# A helical minibinder on the face of an E2 enzyme

The binder covers a serine-rich helix and its surrounding loops, a surface that mixes hydroxyl groups, hydrophobic patches and a few charges. This surface belongs to an N-terminal E2 ubiquitin-conjugating enzyme from Bilateria.

Target sequence: MSSKSPSERRLHKELMSLIKEPPPGVTIDTESVQQNLSEWKINIKGFEGTLYEGEDFQLLFKFNNKYPFDSPEVTFIGTNIPVHPHVYSNGHICLSILTEDWSPALSVQSVCLSIASMLSSCREKKRPPDNTIYVKTCNKNPKKTKWWYHDDSV

Starting minibinder, 94 residues: NILKKLIDKWFERQMEGFSGNPKAFKKYLEVLRGAPRETIFYVFKEFSRINDPKGLAELLEKYGKEKKKREFFKEVDEILDKFLELLEEKIKKQ

All structures and outcomes here are computed predictions about the interface, not measurements.

Binder helices 1 and 2 meet the target helix from Leu113 to Ser121, along with nearby loops. Binder helix 3 runs past target Ser110, Leu106, Asp101, Ser96 and His86. Each mutant is compared with the parent, meaning the best design so far, and its substitutions are carried forward only if it becomes the new parent.

## Along the serine-rich helix

The first mutant combines Glu16Gln and Thr39Gly, and is predicted to bind far more loosely than the parent. Neutral glutamine cannot keep the salt bridge between binder Glu16 and target Arg123. In helix 3, glycine gives up the threonine's hydrogen bond and packing with target Ser110, and may also destabilize the helix. Either substitution could be responsible.

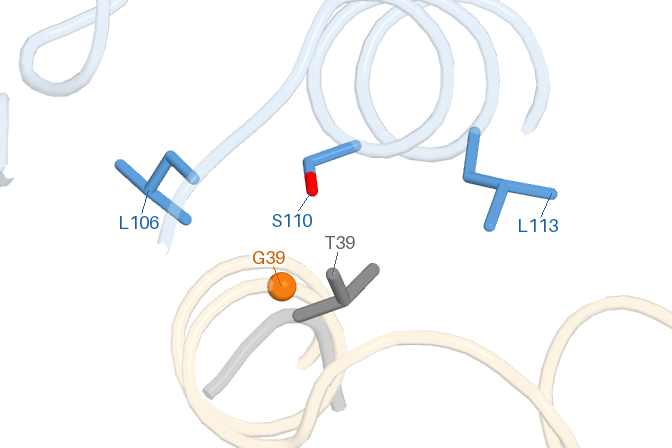
Thr39Gly beside target Leu106, Ser110 and Leu113, with the old side chain gray, the new residue orange and the target's residues blue. Here and below, any dashes link polar atoms that lie close in one sampled model; the discussion ignores those that don't recur across predictions.

Introduce Gln14Leu with Tyr28Trp and you get a large decline in predicted binding. Binder Gln14, in helix 1, hydrogen-bonds to target Ser117 and Ser120, whereas leucine only rests against Ser120 and Ser121. In helix 2, tryptophan still meets target Phe47, Ala116 and Ser117, but loses the tyrosine's packing and backbone hydrogen bond with Leu113. Nonpolar contact seems a poor substitute for these polar links.

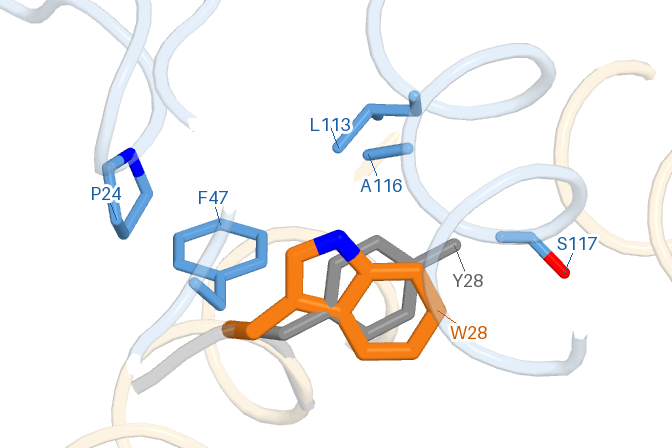
Tyr28Trp among target Phe47, Leu113, Ala116 and Ser117.

## Helix 3 and the patch around target Leu106

Tyr42His with Glu61Lys yields a binder expected to grip the target more firmly than the parent does. The smaller histidine ring lies against target Ile97, Asp101 and Leu106, just as tyrosine does, and position 61 in helix 4 has no lasting target contact with either side chain. The contacts do not explain the gain. This mutant becomes the parent, carrying both substitutions forward.

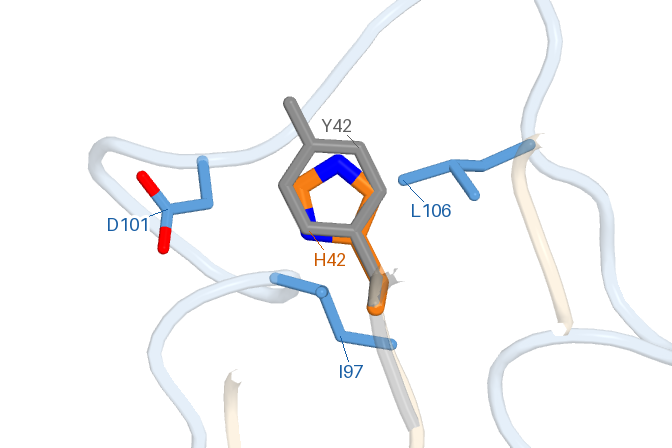
Tyr42His beside target Ile97, Asp101 and Leu106.

Predicted affinity after Glu38Leu and Ile50Leu is about unchanged. Binder residue 38 shifts its packing from target Ala105 to Leu106, while residue 50 stays against target His86. Both ends of helix 3 apparently accept leucine, but the parent is retained.

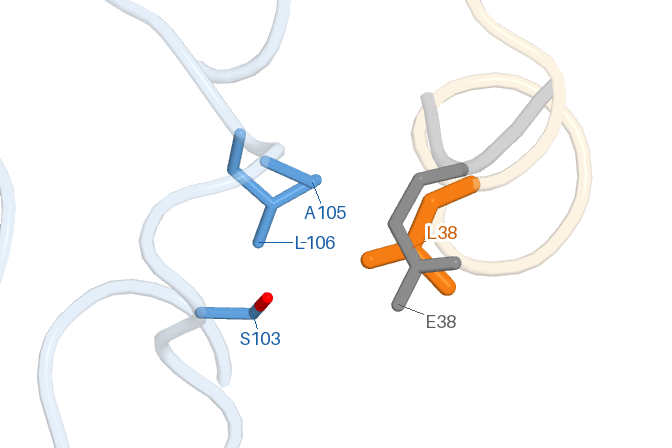
Glu38Leu near target Ser103, Ala105 and Leu106.

## The binder's loops and polar contacts

If Ser19Ala and Ala35Phe are tested together, the prediction puts them far behind the parent. Both sit in binder loops, where Ser19 grazes target Gly49 and Ala35 grazes target Gln109 and Leu113. The mutant cannot be placed reliably on the target. The phenyl ring may lack room, but there are no trustworthy new contacts to confirm this.

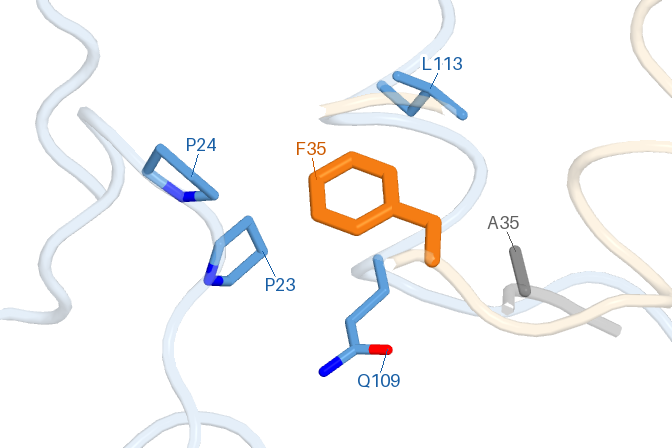
Ala35Phe with target Pro23, Pro24, Gln109 and Leu113.

The combination of Glu16Asn, Val31Ala and Glu46Arg appears highly detrimental to modelled binding. Asparagine loses the salt bridge to target Arg123, and alanine in helix 2 keeps target Pro23 and Pro24 but no longer reaches Leu113. In helix 3, Glu46 packs against target Leu95 and hydrogen-bonds to Ser96; arginine instead bonds to target His86 and leans on Met118. Binder Trp10 also loses its hydrogen bond to target Ser117, so the disturbance spreads beyond the substituted sites.

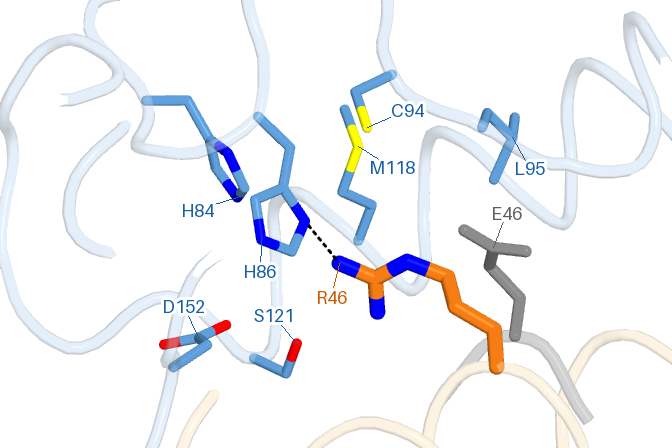
Glu46Arg among target His86, Cys94, Leu95 and Met118.

With Trp10Ile and Glu46Asp, the binder is predicted to be much looser than the parent. Isoleucine in helix 1 has no counterpart to the indole NH, and the hydrogen bond to target Ser117 disappears. Aspartate still bonds to the side chain of target Ser96 but not its backbone, probably because it is shorter than glutamate. Binder Gln14 lets go of target Ser117 as well.

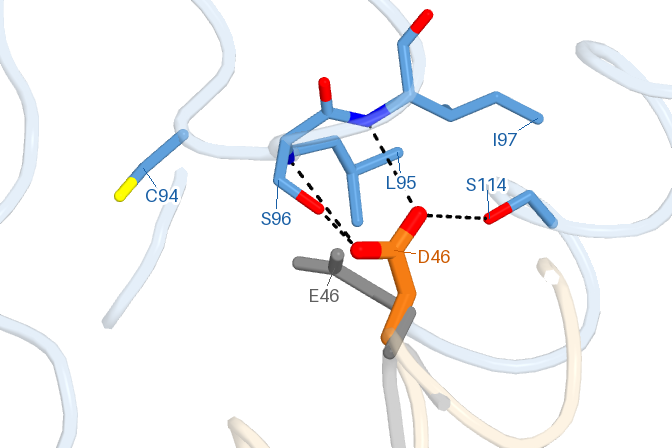
Glu46Asp beside target Leu95, Ser96 and Ile97.

Make Gln14Ser and Glu38Gln together, and computed binding falls steeply. Glutamine at 38 preserves the packing on target Ala105, but serine at 14 loses the hydrogen bonds to target Ser117 and Ser120. The bridge from binder Glu16 to target Arg123 also goes. This suggests that position 14 needs reach as well as polarity.

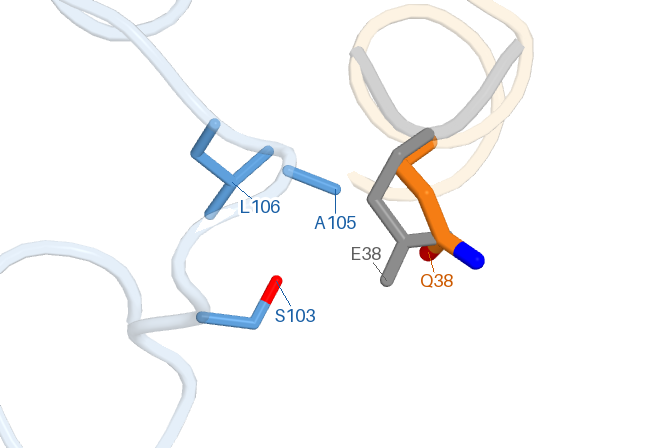
Glu38Gln near target Ser103, Ala105 and Leu106.

Gln14Arg with Lys45His gives a binder expected to hold the target far less firmly. In the parent, Gln14 bonds to the target's serines, and Lys45 in helix 3 forms a salt bridge with target Asp101. No dependable bound arrangement emerges for the mutant. Arginine may crowd the serines, while the shorter, mostly neutral histidine would be a poor partner for aspartate.

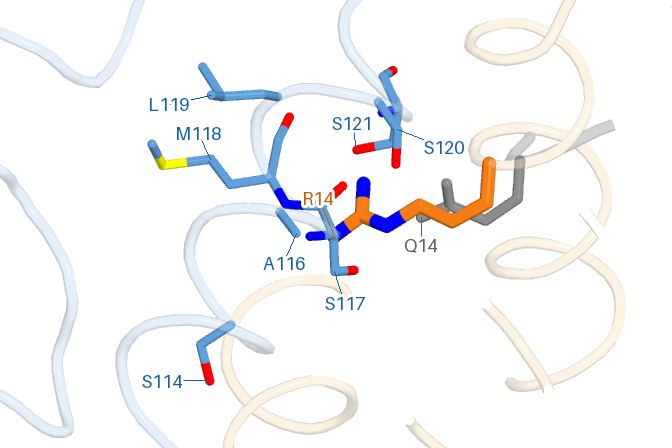
Gln14Arg laid onto the parent's pose, with target Ser117, Ser120 and Ser121.

Modelled affinity after Arg13Trp, Glu46Asp and Arg49Leu is greatly reduced. The parent's Arg13, in helix 1, lies against target Ser121 and Arg123 despite the like charge. In helix 3, Glu46 bonds to target Ser96 and Arg49 only brushes it. The mutant's position on the target is uncertain, so the loss cannot be traced to particular contacts.

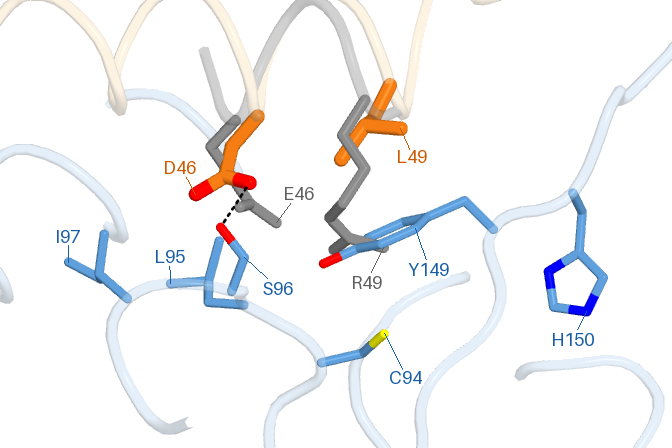
Glu46Asp and Arg49Leu with target Cys94, Leu95, Ser96 and Tyr149.

## The far end of helix 3 and its neighbors

Put to the test, Lys45Leu with Ile50Gly is expected to come out behind the parent. Leucine gives up the salt bridge to target Asp101 and finds no steady contact in return. Glycine leaves target His86 almost untouched where isoleucine packs against it. Lost charge pairing and lost packing may both contribute.

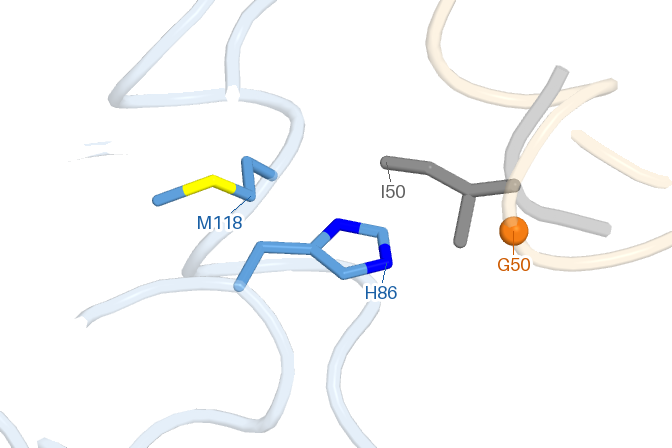
Ile50Gly beside target His86 and Met118.

Together, Arg13Trp, Asn21Ile and Ile50Val look very harmful to predicted binding. In the parent, Arg13 rests on target Ser121 and Arg123, loop residue Asn21 hydrogen-bonds to target Glu48, and Ile50 meets target His86. An isoleucine side chain cannot supply that hydrogen bond, but the modelled complex is too uncertain to interpret further. Arg13Trp recurs here, again with other substitutions, so it remains only a suspect.

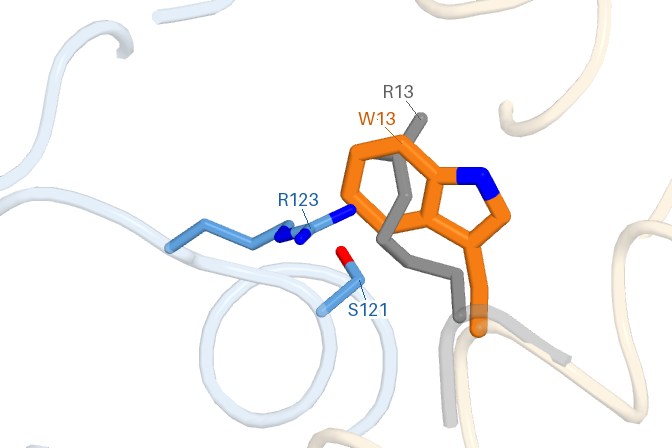
Arg13Trp beside target Ser121 and Arg123.

The mutant carrying Leu32Met and Phe47Met is predicted to be looser than the parent. Both original binder residues only skim the target, whereas Met32 in helix 2 packs against target Leu113 and Met47 in helix 3 against target Ser117 and Met118. However, binder Trp10 and Gln14 lose their bonds to the hydroxyl of target Ser117, and binder Tyr28 bonds there instead of to the backbone of target Leu113. The added packing seems to come at the cost of a more useful polar arrangement.

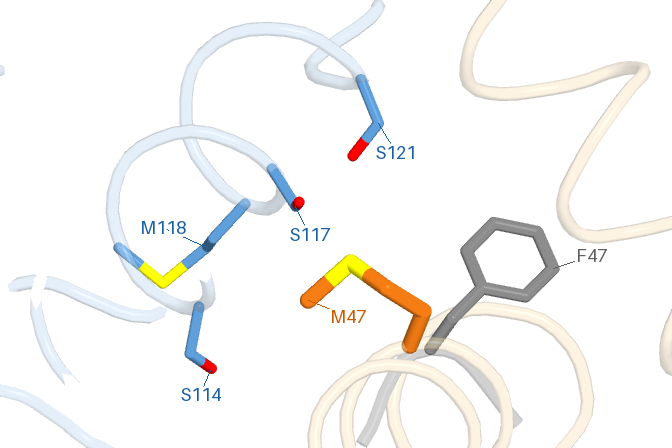
Binder Phe47Met among target Ser114, Ser117, Met118 and Ser121.

## Around target Ser117 and Ser96

Introducing Gln14Glu and Glu46Leu brings a sharp decline in predicted binding. The mutant has no reliable placement, so we can reason only from chemistry. Glutamate has glutamine's shape but cannot donate a hydrogen bond to the backbone of target Ser117. Leucine, in turn, cannot reproduce the bonds from binder Glu46 to target Ser96.

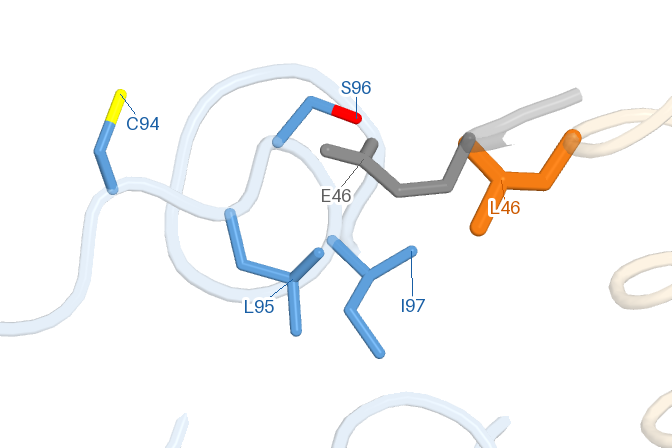
Glu46Leu with target Cys94, Leu95, Ser96 and Ile97.

Gln14Lys with Tyr28Ile produces a binder whose modelled grip is much weaker. Lysine keeps none of the glutamine's bonds to the target's serines. Isoleucine still touches target Phe47 and Ser117 but loses Leu113 and Ala116. The whole binder shifts, and its Trp10 loses the bond to target Ser117, suggesting that the original residues help hold it in register.

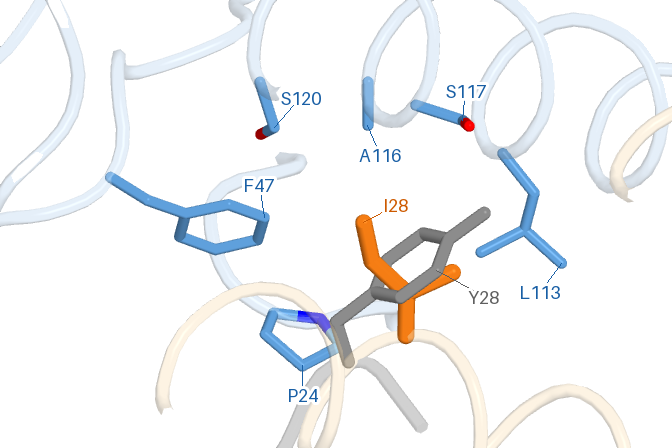
Tyr28Ile among target Phe47, Leu113, Ala116 and Ser117.

## The rim near target Gly49 and Pro24

Computed affinity after Glu16His and Ala35Lys is reduced. Lysine turns the alanine's glancing contact with target Gln109 and Leu113 into real packing. Histidine, though, forfeits the salt bridge to target Arg123, and binder Phe18 slips off target Thr50. The new packing apparently does not make up for these losses.

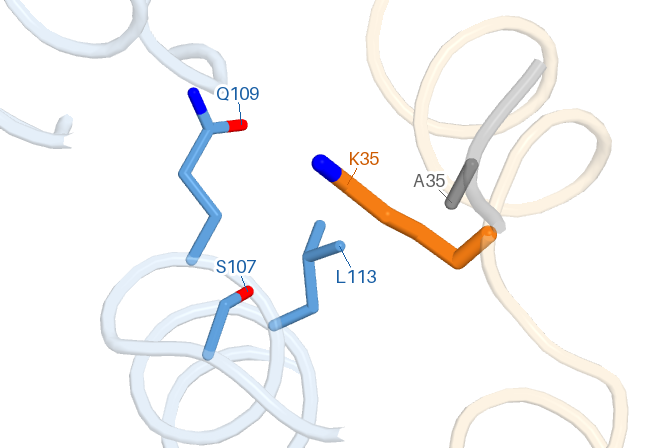
Ala35Lys near target Ser107, Gln109 and Leu113.

If Ser19Asn, Glu58Lys and Leu86Lys are tested together, they are predicted to come out ahead of the parent. Asparagine grazes target Gly49 just as serine does, and positions 58 and 86, in helices 4 and 5, have no steady target contact before or after. Binder Lys27 even loses its packing on target Pro24, so the contacts offer no explanation, although the added positive charge might act at a distance. This mutant becomes the parent, with all three substitutions kept.

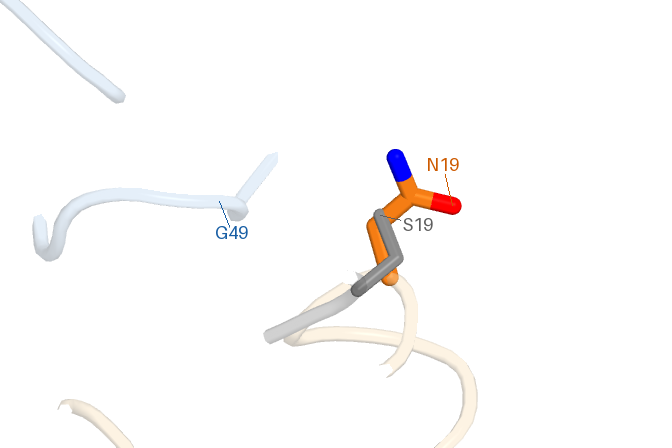
Ser19Asn beside target Gly49.

The set Lys27Glu, Val31Met and Asn51His appears detrimental to predicted binding. In helix 2, glutamate sits more closely on target Pro24 than lysine does, and methionine keeps the valine's contacts with target Pro23, Pro24 and Leu113. In helix 3, residue 51 trades a faint contact with target Asp152 for one with Ser121. Binder Gly17 gains a backbone hydrogen bond to target Thr50, but binder Gln14 now only packs against target Ser120, and that lost hydrogen bond may underlie the decline.

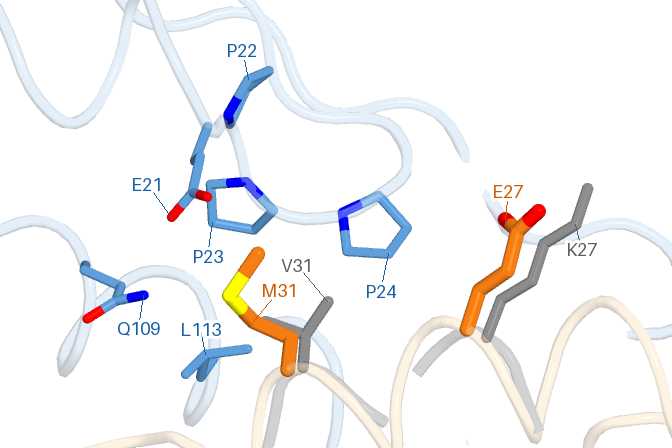
Val31Met and Lys27Glu with target Pro23, Pro24, Gln109 and Leu113.

## The interface as a whole

The best design carries Ser19Asn, Tyr42His, Glu58Lys, Glu61Lys and Leu86Lys. Its interface is modelled with confidence, and it is predicted to bind far better than the starting design.

Final sequence: NILKKLIDKWFERQMEGFNGNPKAFKKYLEVLRGAPRETIFHVFKEFSRINDPKGLAKLLKKYGKEKKKREFFKEVDEILDKFLEKLEEKIKKQ

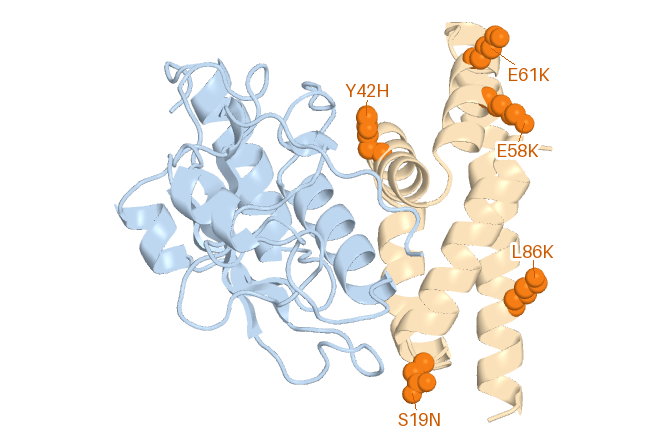
The final complex, with the target pale blue, the binder pale orange and the side chains that differ from the start as orange spheres.

Because every mutant combines substitutions, the needs of single positions are inferences. The predictions chiefly favor well-placed hydrogen bonds to the serine-rich helix: binder Trp10 to target Ser117, binder Gln14 to target Ser117 and Ser120, and binder Tyr28 to the backbone of target Leu113. Around these, the final design sets the rings of Phe18 and Tyr28 on target Phe47, and a compact Val31 on target Pro23, Pro24 and Leu113.

Along helix 3, the predictions favor threonine at 39 for target Ser110, a ring such as histidine at 42 for the patch at target Ile97, and a full-length glutamate at 46 for target Ser96. Isoleucine or leucine suits position 50, against target His86. Complementary charges are also favored, with binder Glu16 facing target Arg123 and binder Lys45 facing target Asp101.

The changes to avoid are replacing binder Gln14, breaking the salt bridges, cutting contact residues down to glycine, and adding packing at the expense of hydrogen bonds. The favored designs preserve the polar network and carry extra lysines away from the interface, though the contribution of those lysines remains unresolved.